# Shaping a minibinder against a bacterial HEPN domain protein

The surface covered by this binder had two parts: a stretch of helices mixing hydrophobic, polar and charged side chains, and neighbouring loops offering aromatic rings and exposed backbone. It belonged to a bacterial LA2681-like HEPN domain-containing protein.

Target sequence: MFPIHSRFPKEMAVIGRLLVDYGDLELDLMNCVQVMRGYDLNSTLKTMFRVRGETSRIDIADGLGRVPYTAVNMASEFDAVIAAMRQCLKIRNRYAHAFWHDPNQGRALCYVSLEELAKEVDEVRDLTSLTFFYIDEALLLKQEQFFEYTRALINHVNHQGQFKSGKSLQQPFPLPKAVPNPPAYTRKA

The starting minibinder had 66 residues and met the target mainly through its first and third helices.

Starting sequence: MRLRDYFQLNDLNRAIVKFAKGSEEDGREARRLVRRLQRREGEFDPIHRKLLDAYERTLRRVEARQ

The predicted pose of the binder on its target:
């Protein structure tokens, strides 16, 4: 077991849930699209998940769902789904590619973002000038709340689209109250 | 398991809609699917439980009109 798990078990548990939950959001998004494509689950699944990149999967879902949701006057609501998915992916990717560090013997959890390092420097010569991004449990729970909001939004749009197009006889999922984009970190140093 | 739930819940919804349009065969299929899914209800996450409950209520309304 990597040492960070034993020193930050609450934080790593939330991070673990975020990593797993993003996969569930991708399935929710795929279902949201396929129901408006005549329940063509097989074609929608193959089109989205034969592509390796998560950004590309969101782009494909946007392309596949745009016309049918526009046809029922839900273009803005579908835009909100796509934007929420992109925000969830951004959060998940920071942790998926993080190099974790504990500078304070179990009192401070932080990470280096290799993606941001690759963008910010022309040449990596010396690792002593790294930028550290700090997080805590309270922040992680806010990010999880945004994932829960995103799932609720996808389910609302899915079932509203089905109801407005006559594909279903009920809409059991009300529009969730909007949750602002959470911060990516508590501070950087 | 999540993907199986999507398949079965989608099949149930489609059967209910066809039943409402007059297909008695799909009404029998819808009731059969509800019973099958209710036996597994303890395994569902809350969203899928809520959806199953909504579909069962809708099925009862359509049955009452027939």
């Amino acid at each position: 077991m990597f040492p960070i798990h034993s020193r930050f078990p609450k934080e790593m548990a939330v991070i673990g849930r975020l990593l797993v939950d993003y996969g569930d959001l991708e399935l929710d998004l795929m279902n949201c699209v396929q129901v408006m494509r005549g329940y063509d689950l097989n074609s929608t699944l193959k089109t989205m998940f034969r592509v390796r990149g998560e950004t590309s999967r969101i782009d494909i879902a946007d392309g596949l769902g745009r016309v049918p949701y526009t046809a029922v006057n839900m273009a803005s609501e579908f835009d909100a789904v796509i934007a929420a998915m992109r925000q969830c992916l951004k959060i998940r990717n920071r942790y998926a590619h993080a190099f974790w560090h504990d500078p304070n013997q179990g009192r401070a959890l932080c990470y280096v973002s290799l993606e941001e390092l690759a963008k910010e420097v022309d040449e990596v010569r010396d690792l002593t000038s790294l930028t550290f991004f700090y997080i805590d449990e309270a922040l992680l729970l806010k990010q999880e709340q945004f994932f829960e909001y995103t799932r609720a939004l996808i389910n609302h749009v899915n079932h509203q689209g089905q109801f407005k197009s006559g594909k279903s006889l009920q809409q059991p999922f009300p529009l969730p109250k909007a949750v602002p984009n959470p911060p990516a970190y508590t501070r950087k140093a | 398991m999540r993907l199986r739930d999507y398949f079965q819940l989608n099949d149930l919804n489609r059967a209910i809609v066809k039943f409402a349009k007059g297909s008695e065969e799909d009404g029998r299929e819808a009731r059969r699917l509800v019973r099958r899914l209710q036996r597994r209800e303890g395994e569902f996450d809350p969203i899928h439980r809520k959806l199953l409950d909504a579909y069962e209520r809708t099925l009862r309304r359509v049955e009452a009109r027939q």

All structures and binding effects here were computed, not measured. In each round, a script made swaps in the parent sequence, meaning the best design up to that point. Swapped residues always belong to the binder.

## Round 1: E24->Q and H48->N

Neither E24 in helix 2 nor H48 in helix 3 had a lasting contact with the target. Swapping them gave a better predicted binder, which became the parent sequence. The new amides made no lasting contacts either, and binder N10 lost its hydrogen bond to target N31, so the contacts did not explain the gain.

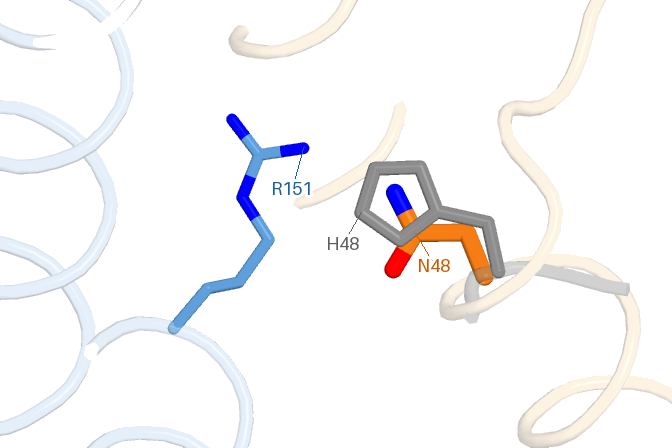
H48->N near target R151, with the old side chain gray, the new one orange and target residues blue. The close-ups each come from a single predicted structure, whose polar contacts are dashed; the text goes by what most predictions agree on, which may be fewer bonds.

## Round 2: L3->K and A20->V

In helix 1, L3 rested against target L41, while A20 grazed target L169. These swaps were predicted to destabilize the complex greatly. K3 lay against target L27, V20 met L169, and binder R2 lost its salt bridges to target D24 and D28. Placing a charge beside leucines may have been costly, though the valine could also have contributed.

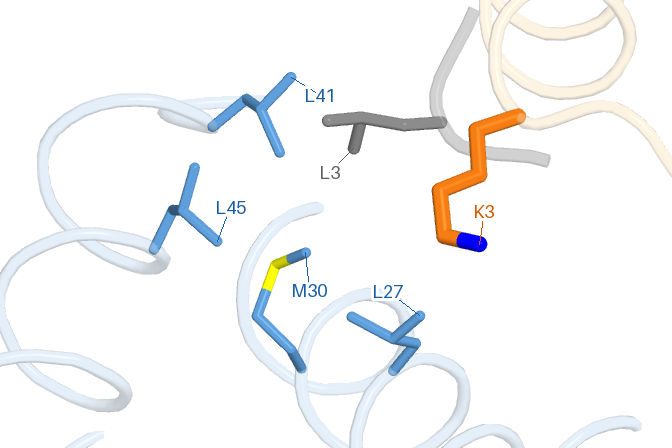
L3->K with target L27, M30, L41 and L45.

## Round 3: L3->F and K50->Y

L3 touched target L41; K50, in helix 3, lay along target F173 and hydrogen-bonded to the backbone of target P172. The variant was a poorer predicted binder. F3 traded L41 for target L27 and L45, Y50 preserved the lysine's contacts, and binder I47 left target N155. The larger rings may have shifted how the helices sat.

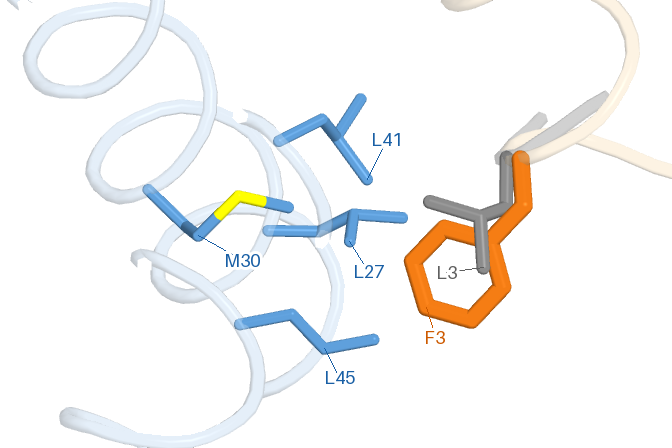
L3->F among target L27, M30, L41 and L45.

## Round 4: N13->H and V62->L

From helix 1, N13 hydrogen-bonded to target Y39 and the target's K167 backbone, and touched its S168. V62, in helix 3, brushed target L169. A much poorer predicted binder resulted. H13 kept those bonds but leaned on Y39 rather than S168, while L62 remained peripheral. Perhaps a ring fitted between these loops less well than a compact amide.

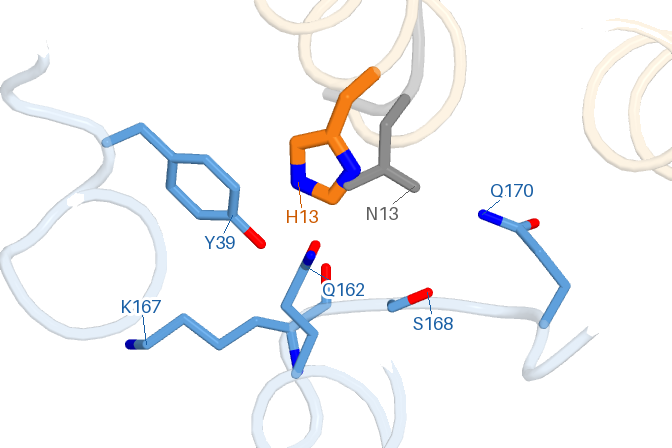
N13->H with target Y39, K167 and S168.

## Round 5: Y6->W and I47->Y

Y6, in helix 1, contacted target L27, N31 and L41 and hydrogen-bonded to target D28. I47, in helix 3, lay against target R151, N155 and F173. Predicted stability was about unchanged, and the parent sequence stayed. W6 kept the packing without the D28 bond; Y47 left R151 and hydrogen-bonded to target H159. Gains and losses may have cancelled.

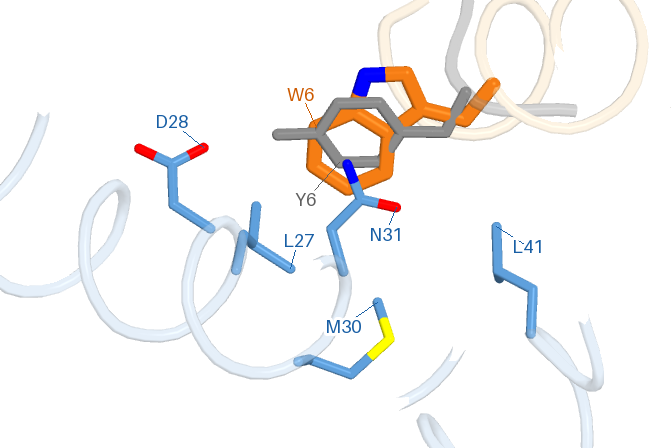
Y6->W with target L27, D28, N31 and L41.

## Round 6: L3->Y and L51->W

These leucines sat against target L41 and, from helix 3, target H159 and F173, respectively. Replacing both was predicted to destabilize the complex severely. Y3 moved to target L27, and W51 kept the leucine's partners while adding a hydrogen bond to H159. Extra bulk at either site may have cost more than new bonds repaid.

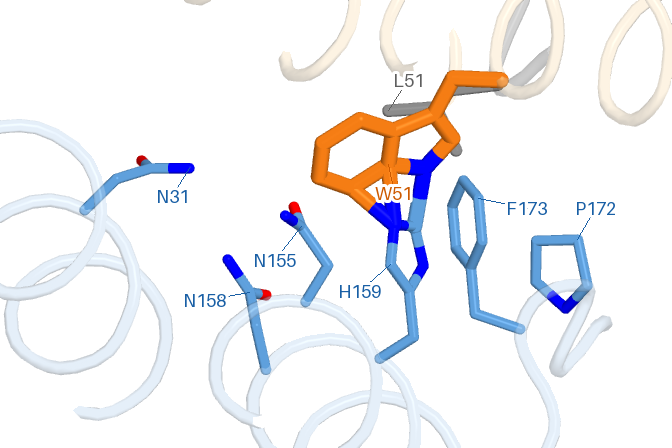
L51->W with target N155, H159, P172 and F173.

## Round 7: R4->E and E41->R

These swaps reversed charges in helices 1 and 2, at positions without steady target contact. Together they were predicted to stabilize the complex, and both entered the parent sequence.

Neither new residue engaged the target. Elsewhere, binder L3 and F7 gained packing against target L27, and F7 also reached target M30, while binder R2 gave up its salt bridges. The altered charges may have let helix 1 settle onto the hydrophobic patch, and those bridges appeared dispensable.

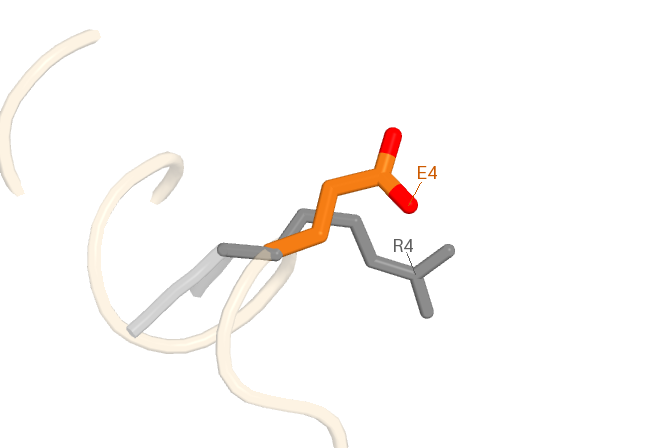
R4->E, with no target residue near enough to be drawn.

## Round 8: I16->K and N48->E

I16, in helix 1, skimmed target L169, and N48 just reached target R151. The pair made a far poorer predicted binder. No reliable pose emerged, so contacts could not explain why. One possibility is that lysine disturbed hydrophobic packing within the binder itself.

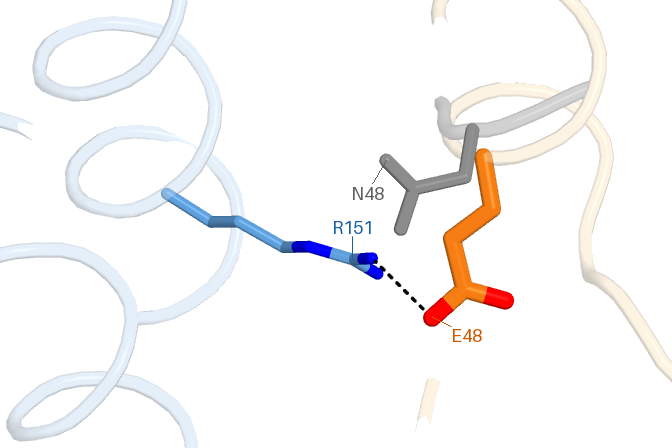
N48->E beside target R151.

## Round 9: R2->S and R65->A

R2, in the opening loop, and R65, late in helix 3, had no persistent target partners at this stage. The variant was about as good a predicted binder as the parent sequence, which was retained. Serine and alanine found no partners either, suggesting that these terminal charges mattered little.

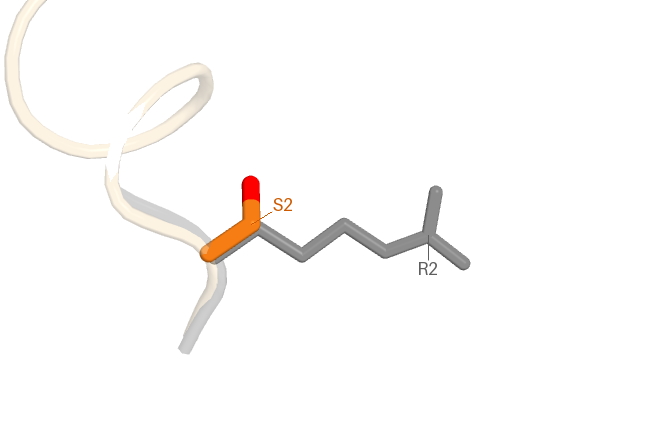
R2->S, with no target residue in drawing range.

## Round 10: R14->M and N48->V

R14, in helix 1, lay against target Y39, while N48 grazed target R151. The swaps were predicted to destabilize the complex. M14 still touched Y39, but V48 had no steady contact, binder L3 and F7 left target L27, and binder Y6 lost its bond to target D28. Helix 1 seemed to have shifted, though either swap could have been responsible.

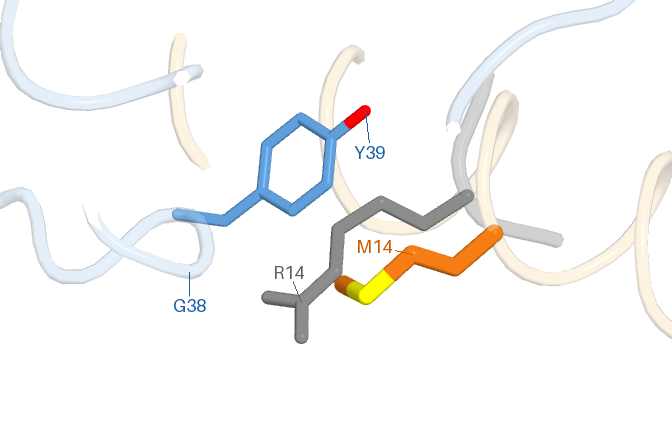
R14->M beside target G38 and Y39.

## Round 11: Y6->E and R14->I

Y6 covered target L27 and N31 and bonded to target D28; R14 leaned on target Y39. This combination was a much poorer predicted binder. Neither replacement held a contact, and binder L3 and F7 lost packing too. Glutamate probably suffered from lacking a ring and facing acidic D28, while isoleucine may have been too short to reach Y39.

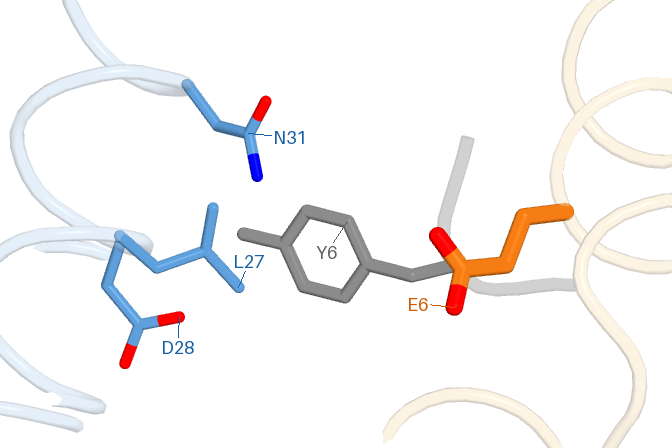
Y6->E with target L27, D28 and N31.

## Round 12: F7->Y and N48->Q

F7, in helix 1, nestled among target L27, M30 and L41, whereas N48 only brushed target R151. The result was a poorer predicted binder. Q48 behaved much like the asparagine, but Y7 retained only L41. The added hydroxyl was plausibly unwelcome, since burying a polar group on a hydrophobic patch costs it its bonds to water.

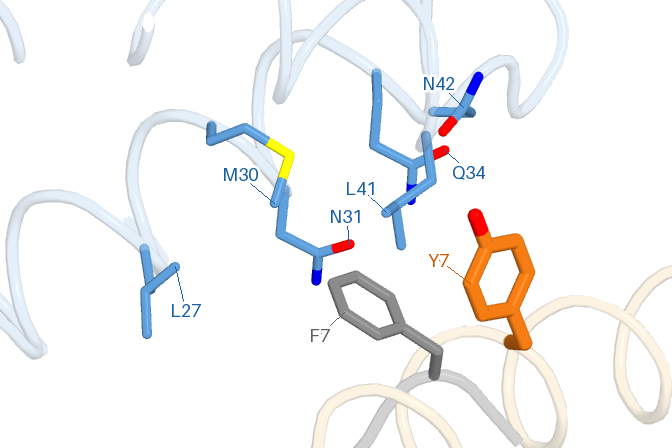
F7->Y among target L27, M30 and L41.

## Round 13: V17->Q and K50->N

V17, in helix 1, touched target S168, and K50 held the target's P172 backbone and F173. Strong destabilization of the complex was predicted. Q17 bonded to the backbone of target G166, but binder N13 lost its bonds to target Y39 and K167. N50 kept F173 without the P172 bond, probably for lack of reach. Either disruption could have mattered.

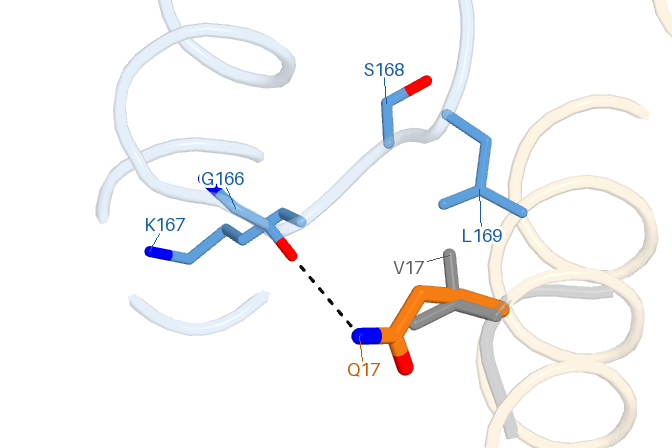
V17->Q beside target G166, K167, S168 and L169.

## Round 14: L51->F and R61->K

Along helix 3, L51 pressed against target H159 and F173, and R61 skimmed target L169 and Q170. These changes were predicted to destabilize the complex. F51 kept the same partners, K61 had none, and binder Y55 gained a bond to H159. However, binder N13 lost bonds to target Y39, K167 and Q170, hinting that a local adjustment had unsettled the neighbouring helix.

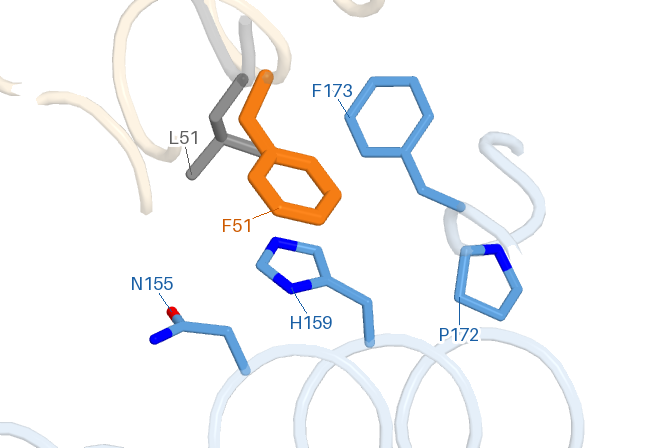
L51->F with target N155, H159, P172 and F173.

## Round 15: N13->Y and T58->N

N13 now hydrogen-bonded to the target's Y39, Q162, Q170 and K167 backbone. T58, in helix 3, touched target L169 and bonded to Q170. The variant was a far poorer predicted binder and could not be placed with confidence. Tyrosine may have overfilled the site between the loops, although the effect of N58 was not separated.

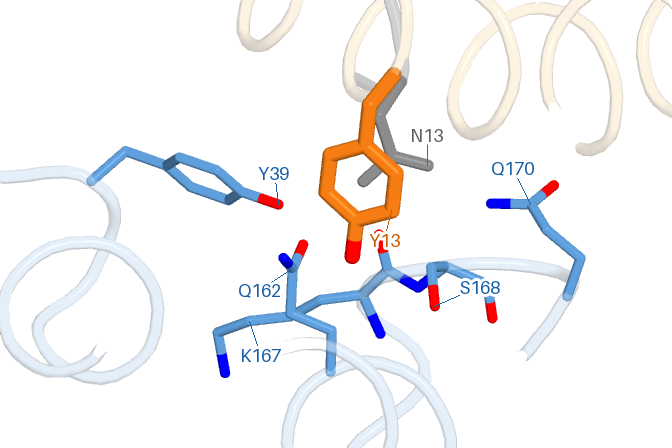
N13->Y, laid onto the earlier design's pose, with target Y39, Q162, K167 and Q170.

## Round 16: N13->L and A20->M

N13 had the same polar partners, and A20 lightly touched target L169. The swaps were predicted to destabilize the complex greatly, again leaving no dependable pose. Leucine resembles asparagine in size, but its side chain cannot hydrogen-bond, which offered a likely explanation. Methionine's added bulk may also have interfered.

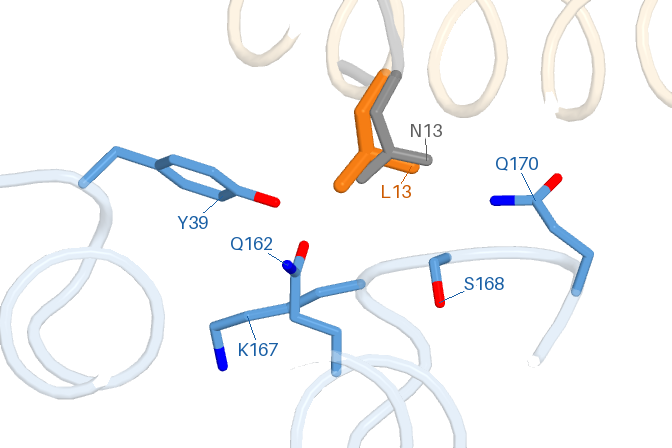
N13->L, laid onto the earlier design's pose, with target Y39, Q162, K167 and Q170.

## Round 17: N10->A and R14->V

One helical turn apart, N10 and R14 both lay against target Y39, and N10 also bonded to target N31. Shortening them produced a much poorer predicted binder. Neither new residue kept a contact, and binder L3 and Y6 came away from target L27. The small side chains probably could not span the gap, leaving helix 1 less supported.

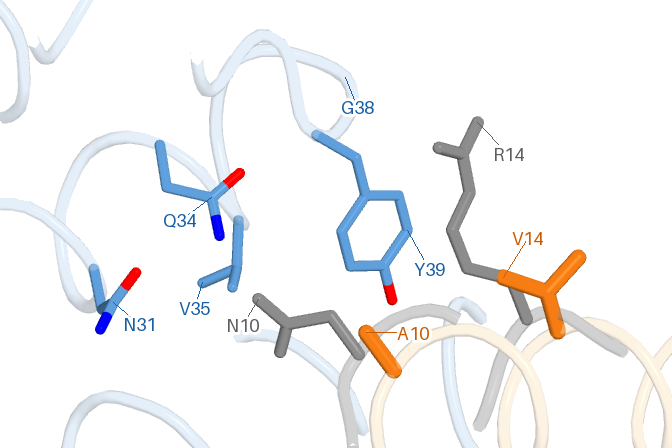
N10->A and R14->V with target N31, Q34 and Y39.

## Round 18: D45->R and K50->Q

D45, in the loop before helix 3, formed a salt bridge with target R151, while K50 engaged target P172 and F173. This pair was predicted to destabilize the complex sharply. R45 bridged to target D28 instead, binder Y6 lost its bond to that aspartate, and Q50 kept only F173. Arginine may have been repelled by R151 and competed with Y6, compounding the lost backbone bond.

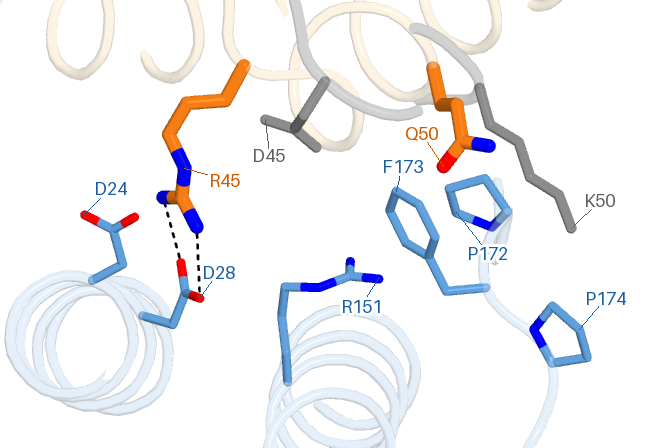
D45->R and K50->Q with target D28, R151, P172 and F173.

## The design carrying R4->E, E24->Q, E41->R and H48->N

The best design overall came from round 7 and included the swaps from round 1.

Final sequence: MRLEDYFQLNDLNRAIVKFAKGSQEDGREARRLVRRLQRRRGEFDPINRKLLDAYERTLRRVEARQ

It was a far better predicted binder than the start, with a confidently modelled interface. None of its swapped residues made a firm target contact, so their benefit was presumably indirect.

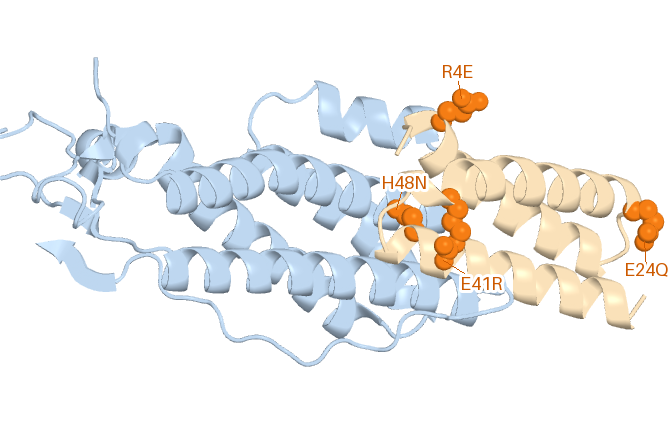
The final complex, with the target pale blue, the binder pale orange and side chains differing from the start as orange spheres.

## What this target wanted from a binder

On binder helix 1, the predictions favored hydrophobic L3 and F7 at the patch around target L27, and an aromatic residue at position 6. They favored compact amides at 10 and 13, the first bonding to target N31 and the second to target Y39, Q162, K167 and Q170. A long arginine at 14 suited target Y39, and valine at 17 suited target S168.

Further along, they favored an acid at binder position 45 opposite target R151, and a lysine at 50 long enough to reach the target's P172 backbone. Binder I47 and L51 supplied hydrophobic cover for target F173, while binder A54, Y55 and T58 lined the target loop from L169 to P172.

Because swaps came in pairs, these preferences remain inferences. Still, the predictions went against designs with larger rings at 3 or 51, added polarity at the hydrophobic patch, shorter side chains at 10, 14 or 50, or any tested replacement of N13. They favored preserving the contacting side chains and tuning the positions around them.